# Editing a nanobody against a Planctomycetota helix-turn-helix protein

The target was a helix-turn-helix protein from Planctomycetota.

Target sequence: MENSRRFSDQIRDAVNASGMSRYALCKAIGLNQGAMSRFMSGKGGMSLENLDRLAELLGLSIVTKPNDEGSE

Starting nanobody, numbered sequentially along the chain: QVQLVESGGGLVQAGGSLRLSCAASGFIDSIRAMYWYRQAPGKEREWVAAINTRSGVERYADSVKGRFTISRDNAKNTVYLQMNSLKPEDTAVYYCNVNAQLSPSPPQFYWGQGTQVTVSA

Structure prediction before any mutation:
Amino acid sequence: MENSRRFSDQIRDAVNASGMSRYALCKAIGLNQGAMSRFMSGKGGMSLENLDRLAELLGLSIVTKPNDEGSE
Amino acid sequence: QVQLVESGGGLVQAGGSLRLSCAASGFIDSIRAMYWYRQAPGKEREWVAAINTRSGVERYADSVKGRFTISRDNAKNTVYLQMNSLKPEDTAVYYCNVNAQLSPSPPQFYWGQGTQVTVSA
Repeated sequence: MENSRRFSDQIRDAVNASGMSRYALCKAIGLNQGAMSRFMSGKGGMSLENLDRLAELLGLSIVTKPNDEGSE
Repeated sequence: QVQLVESGGGLVQAGGSLRLSCAASGFIDSIRAMYWYRQAPGKEREWVAAINTRSGVERYADSVKGRFTISRDNAKNTVYLQMNSLKPEDTAVYYCNVNAQLSPSPPQFYWGQGTQVTVSA
């Protein structure tokens, strides 16, 4: 299930699904390319400020999933 | 299920202006961001401009800043690209693209078929 992935992985998925190159994304939001590379490889985090800019550029929002399992 | 149709391309002299339109249909209320891209012959497609449908924030590639403006109509079903001070290097097929999300589904990206812009010296 796609929505069971970690939050950071969902952001990586959105970056990969966009039509923007990593270079264009970095230029658009003022993010260092090395920082983006480390984030995309899982070797580094992203500041909340940069995440805000990235999410705004990509049109992302946080949604809570309905509780679809009585399993808890 | 968003469909996009671009229009407004054509032949224009350097220094001139064109306005591109991209009409969206289908689940347009799910559109979160709208974009313009372009692809010149023999080159990779490149991002040109973006607008967030909630915040209204606009972003532009460096090559077009100050010359191009992205905007939306009041019905929010059409996005425009106003292109001023056009240069021959702006010659390309211009594509509309949107990010649409129907909660709880993942985001989906939809593309138009493109409209040709040719800028003569």

All structures and outcomes came from comparing predicted interfaces, and none was measured.

## Step 1: S55T

S55T, in CDR2, made no appreciable computed difference, so the starting design remained the reference. Ser55 hydrogen-bonded to the target's Glu56, and Thr55 did the same. Both side chains offer a hydroxyl at about the same distance from the backbone, and the extra methyl of threonine seemed to be tolerated without adding anything.

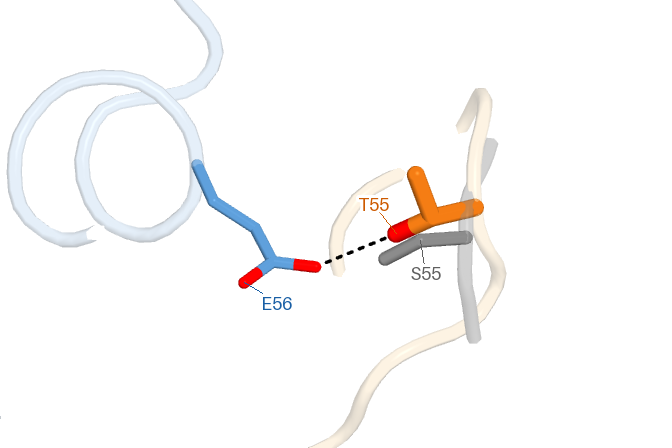
S55T beside the target's Glu56, with the old side chain in gray, the new one in orange and the target in blue. Each close-up shows one of several predicted models, with close polar atoms joined by dashes; the discussion ignores those that don't recur across predictions.

## Step 2: F109Y

F109Y, in CDR3, was computed to be favorable, and this variant became the reference. Phe109 lay against the target's Ala17 and Ser18, where a helix runs into a loop, and Tyr109 kept both contacts. Tyrosine preserves the ring and adds a hydroxyl, which may suit a partly polar site. No new hydrogen bond appeared, however, so the contacts did not explain the gain.

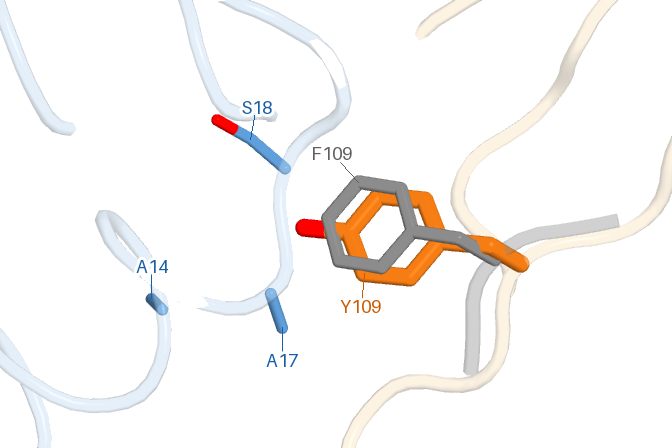
F109Y with the target's Ala14, Ala17 and Ser18.

## Step 3: Y109I

Y109I was computed to be unfavorable, and the reference kept its tyrosine. Where Tyr109 had rested on the target's Ala17 and Ser18, the isoleucine variant could not be placed reliably, leaving no new contacts to read. Isoleucine is hydrophobic but short and branched close to the backbone, so it probably could not cover the surface that a flat ring did.

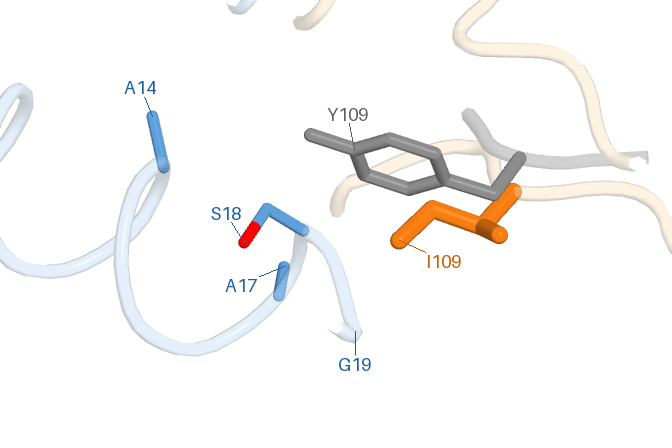
Y109I near the target's Ala14, Ala17, Ser18 and Gly19.

## Step 4: Y109M

The computed effect of Y109M was also unfavorable. The ring's contact with the target's Ala17 and Ser18 gave way to a complex of uncertain geometry. Methionine is longer and more flexible than isoleucine, yet it did not stand in for tyrosine either. Together, the two edits suggested that binder position 109 needed aromatic shape as well as hydrophobicity.

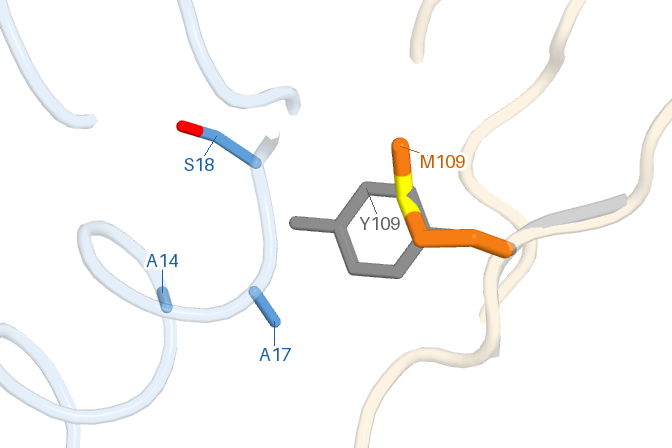
Y109M alongside the target's Ala14, Ala17 and Ser18.

## Step 5: A50E/R59E

A50E/R59E, a pair of CDR2 edits, was computed to be strongly unfavorable. In the reference, Ala50 only grazed the target's Leu57, while Arg59 lay against that leucine and hydrogen-bonded to the backbone of the target's Ala28. The variant had no dependable binding geometry.

Two carboxylates would plausibly be costly beside a leucine and near the target's acidic Glu56, and glutamate cannot donate a hydrogen bond as arginine does. Because the edits came together, the loss could not be assigned to either one.

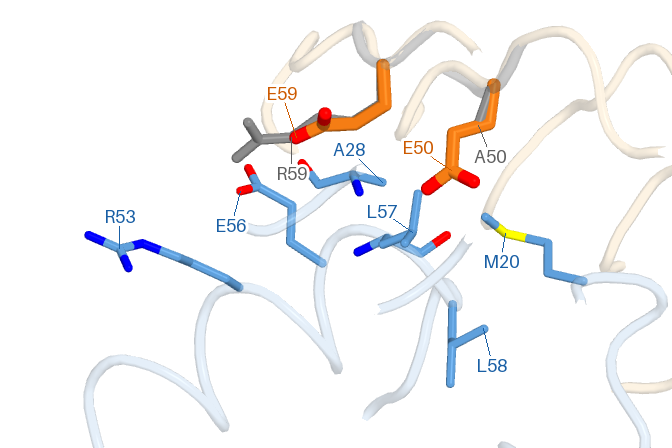
A50E/R59E laid onto the earlier design's pose, among target residues including Met20, Ala28, Glu56 and Leu57.

## Step 6: S55R/Q101Y

S55R/Q101Y, spanning CDR2 and CDR3, came out as strongly unfavorable in the computation. Ser55 had hydrogen-bonded to the target's Glu56, whereas Gln101 had no consistent partner. After the edits, the position of the nanobody was uncertain.

Arginine near a glutamate looks attractive on charge alone, but it may have been too long for a spot that serine already reached. The added bulk of Tyr101 could also have been responsible, and neither edit was tried alone.

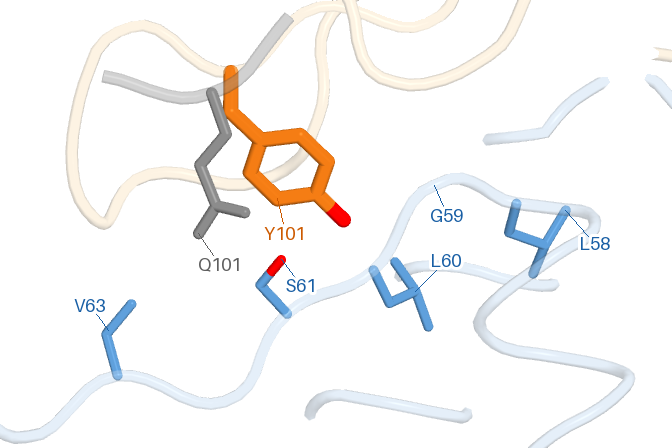
The Q101Y edit with the target's Leu58, Gly59, Leu60, Ser61 and Val63.

## Step 7: Y35T

Y35T, in CDR1, had a large unfavorable computed effect. Tyr35 had hydrogen-bonded to the backbone of the target's Leu57 and Leu58 at the end of a helix, and with Thr35 no trustworthy complex emerged. Threonine also carries a hydroxyl, but holds it several ångströms closer to its own backbone. The likely problem was reach, along with the space left by the missing ring.

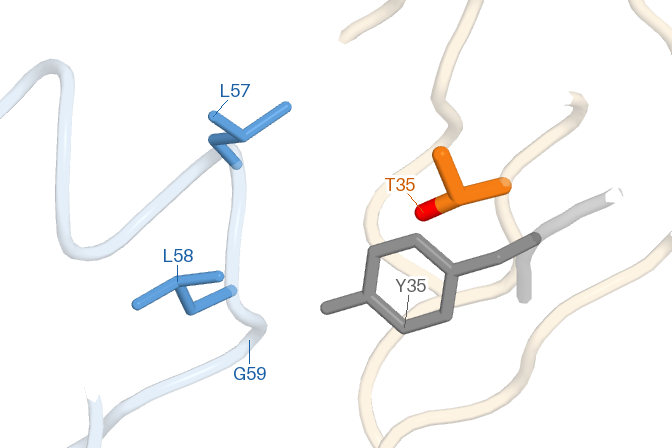
Y35T facing the target's Leu57, Leu58 and Gly59.

## Step 8: S55N/Y109S

S55N/Y109S was computed to be very unfavorable. It replaced both the binder hydroxyl that bonded to the target's Glu56 and the ring that covered the target's Ala17 and Ser18, and the resulting pose was too doubtful to interpret. A loss with the small Ser109 fitted the earlier results for nonaromatic side chains, although Asn55 might have contributed too.

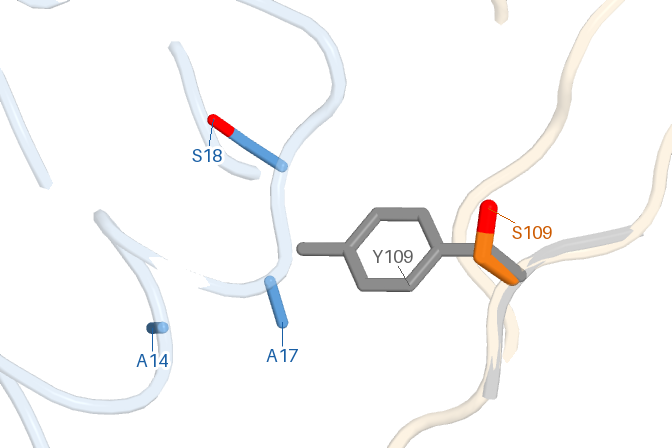
The Y109S edit laid onto the earlier design's pose, by the target's Ala14, Ala17 and Ser18.

## Step 9: Y35D/Y109F

For Y35D/Y109F, the computed outcome was strongly unfavorable. The reference used Tyr35 to bond to the backbone of the target's Leu57 and Leu58, and Tyr109 to contact its Ala17 and Ser18. The variant settled into no reliable arrangement.

Y109F undid the gain of step 2, so some loss was expected. Phenylalanine had nevertheless made the same contacts in the starting design, which pointed to the short, charged Asp35 as the likelier main cause, though that edit was not isolated.

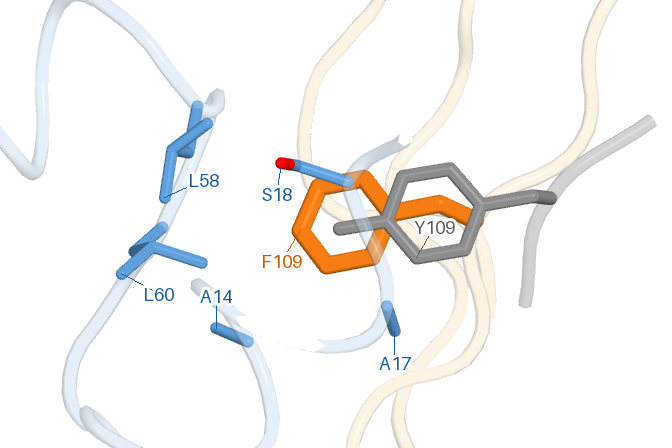
The Y109F edit with the target's Ala14, Ala17, Ser18, Leu58 and Leu60.

## Step 10: Y35W/S55D

Y35W/S55D was computed to be unfavorable by a wide margin. Tyr35 had bonded to the target's backbone at Leu57 and Leu58, and Ser55 to the target's Glu56, but the new complex was too uncertain to show what replaced those bonds. Tryptophan is aromatic, yet it is wider than tyrosine and lacks the hydroxyl. Aspartate would put a negative charge next to a glutamate. Either edit, or both, could have caused the loss.

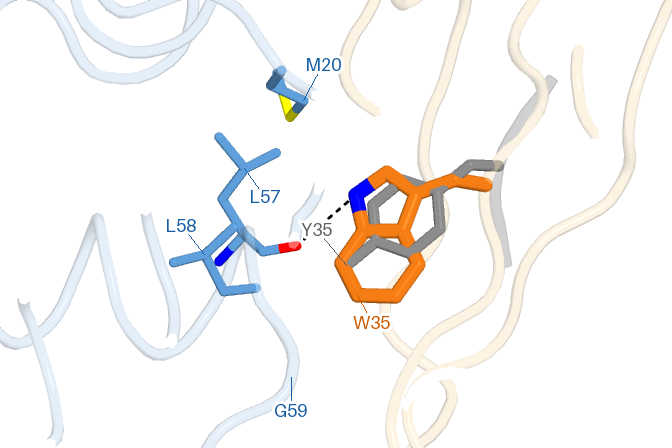
The Y35W edit near the target's Met20, Leu57, Leu58 and Gly59.

## Step 11: Q101K

Q101K, in CDR3, was computed to be unfavorable. Neither Gln101 nor Lys101 held a persistent contact with the target, so the contacts offered no explanation. An effect of the added charge, or a change in the shape of the loop, was possible but remained a guess.

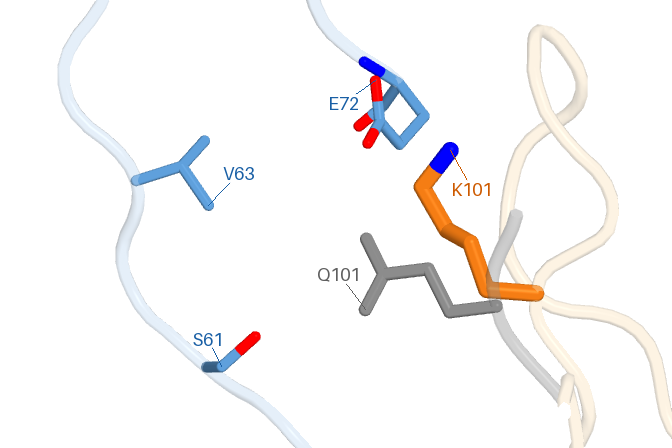
Q101K with the target's Ser61, Val63 and Glu72.

## Step 12: V57A

V57A, in CDR2, was computed to be essentially neutral and was not carried forward. The binder's Val57 leaned on the target's Glu56, and alanine maintained that contact with two fewer methyl groups. The extra hydrophobic bulk of valine apparently contributed little beside this charged residue.

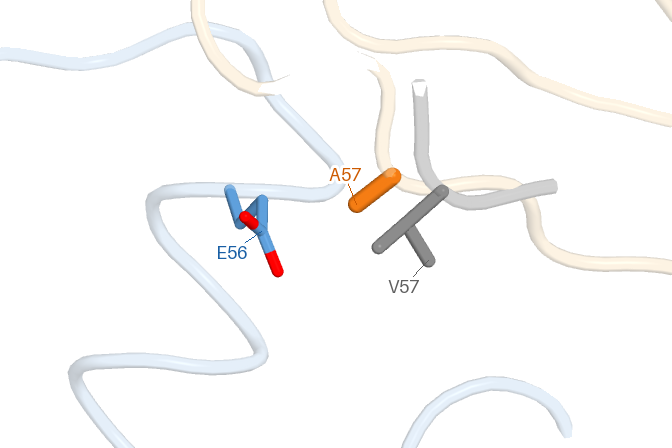
V57A next to the target's Glu56.

## Step 13: N99L

N99L, in CDR3, gave an unfavorable computed result. Asn99 had hydrogen-bonded to the backbone of the target's Leu58, while the leucine variant could not be positioned with any certainty. Leucine is roughly the size of asparagine but has no polar side-chain atoms. The edit probably left a target backbone group without its partner, a cost that added hydrophobicity did not repay.

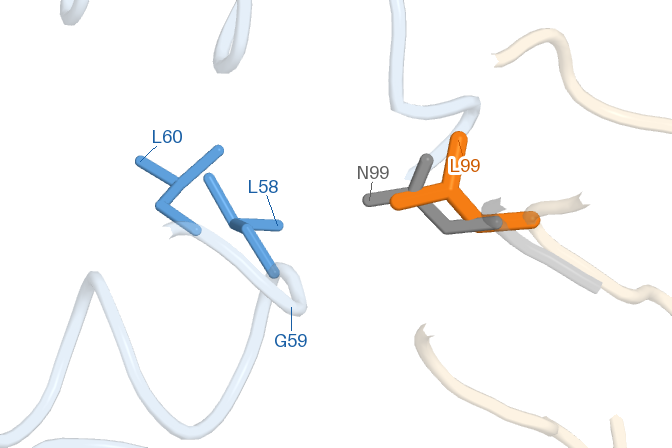
N99L by the target's Leu58, Gly59 and Leu60.

## Step 14: N52R

N52R, in CDR2, was computed to be strongly unfavorable, so the reference still carried only F109Y. Asn52 sat against the target's Glu56 and hydrogen-bonded to its backbone. With Arg52, the prediction gave no credible docking. A short amide reaching the backbone implies a close approach, and arginine was probably too large for that space, whatever its attraction to the glutamate.

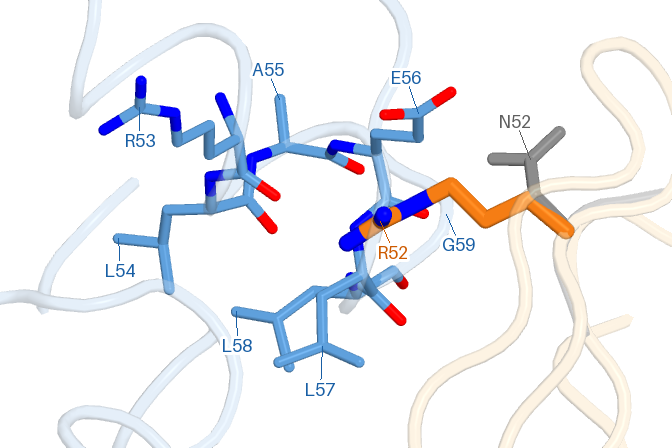
N52R laid onto the earlier design's pose, along the target's Arg53 to Gly59, including Glu56.

## Step 15: R59W

R59W, in CDR2, was computed to be strongly favorable and joined F109Y in the reference. Arg59 had hydrogen-bonded to the backbone of the target's Ala28 and touched its Leu57. Trp59 gave up that bond but lay against the target's Ala28, Glu56 and Leu57 together. Elsewhere, the binder's Tyr35 gained a contact with the target's Met20.

The broad, rigid indole seemed to bridge two target helices, covering their alanine and leucine side chains better than a flexible, charged arginine could. That wider packing apparently outweighed the lost hydrogen bond.

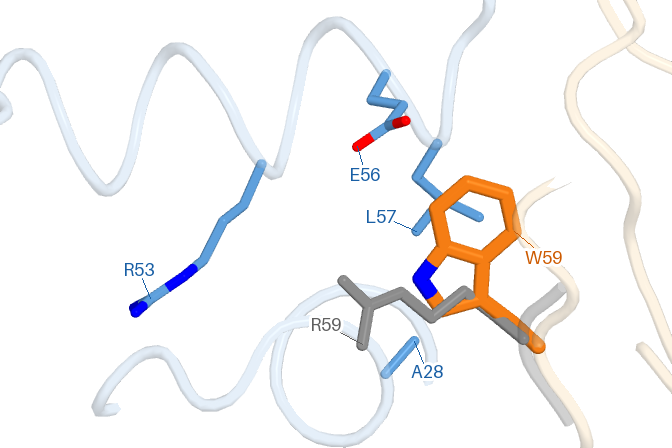
R59W among the target's Ala28, Arg53, Glu56 and Leu57.

## Step 16: N52E

Against the new reference, N52E was computed to be unfavorable. Glu52 still touched the target's Glu56, but it lost the backbone hydrogen bond of Asn52 and brought two negative charges close together. The binder's Gln101 gained a hydrogen bond to the backbone of the target's Ser61, which evidently did not compensate. With longer side chains of both charges now disfavored, binder position 52 appeared to suit a compact, neutral hydrogen-bonding group.

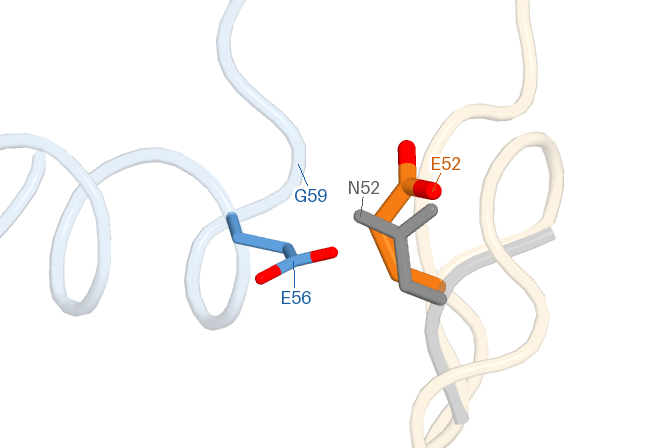
N52E with the target's Glu56 and Gly59.

## Step 17: A33V/V57H

A33V/V57H was computed to be favorable, and both edits entered the reference. In CDR1, Ala33 had brushed the target's Leu57, Leu58 and Gly59, and Val33 extended this faint contact to the target's Glu56. In CDR2, His57 kept valine's packing against Glu56 and added a hydrogen bond to it.

That bond was a plausible source of the gain, and it fitted the earlier hint that hydrophobic bulk mattered little at binder position 57. Val33 may also have filled space better, however, and neither edit was tested separately.

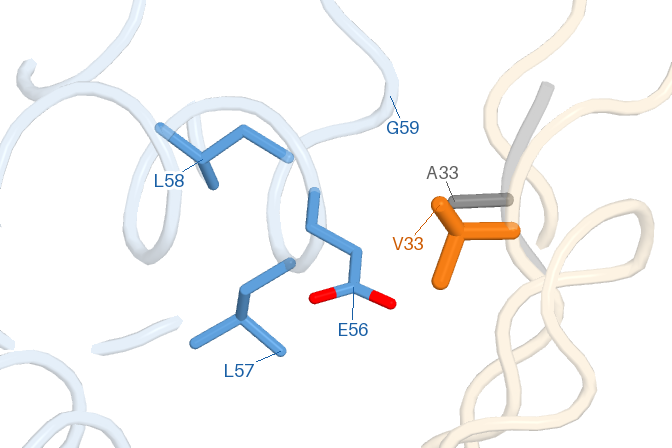
The A33V edit beside the target's Glu56, Leu57, Leu58 and Gly59.

## The final design: A33V/V57H/R59W/F109Y

The best design overall was the reference after step 17. Its four edits together were computed to be strongly favorable relative to the start, and its interface was predicted with confidence.

Final sequence: QVQLVESGGGLVQAGGSLRLSCAASGFIDSIRVMYWYRQAPGKEREWVAAINTRSGHEWYADSVKGRFTISRDNAKNTVYLQMNSLKPEDTAVYYCNVNAQLSPSPPQYYWGQGTQVTVSA

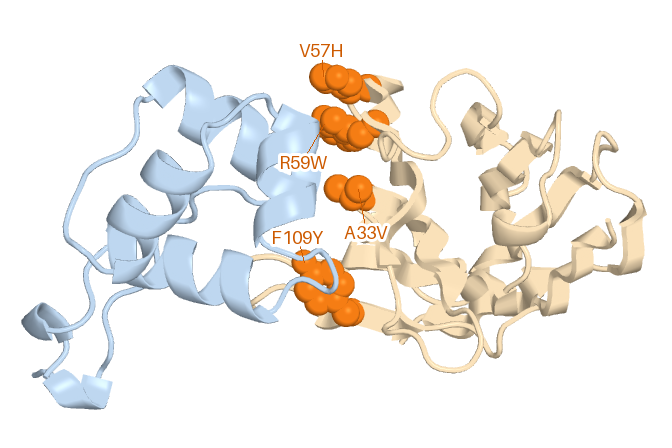
The whole final complex, with the target in pale blue, the binder in pale orange and the A33V/V57H/R59W/F109Y side chains as orange spheres.

## What this target wants from a binder

The predictions favored well-placed hydrogen bonds around the helix end formed by the target's Glu56, Leu57 and Leu58. In the final design, the binder's Asn52, Tyr35 and Asn99 bonded to the backbone of those residues, respectively, and every variant that replaced one of them fared worse. The target's Glu56 also took hydrogen bonds from the binder's Ser55, where threonine served about equally well, and His57.

Around these bonds, the predictions favored aromatic packing: tryptophan at binder position 59 across the target's Ala28, Glu56 and Leu57, and a ring at 109, preferably tyrosine, over the target's Ala17 and Ser18. Several unedited binder residues completed the modelled interface, although their importance went untested. Tyr37 met the target's Gly19 and Met20, Trp47 its Met20 and Ala28, and Arg32 its Gly59, while Asp62 formed a salt bridge with its Lys27.

The predictions argued against shortening the binder's Tyr35, removing the ring at 109, replacing the amide at 99 with leucine, or putting long charged side chains at 52. Every variant that introduced a charged residue was computed to be unfavorable, including those with arginine near the target's Glu56, though several carried a second edit. The favored pattern was compact polar groups and a far-reaching tyrosine at the helix end, flanked by broad rings.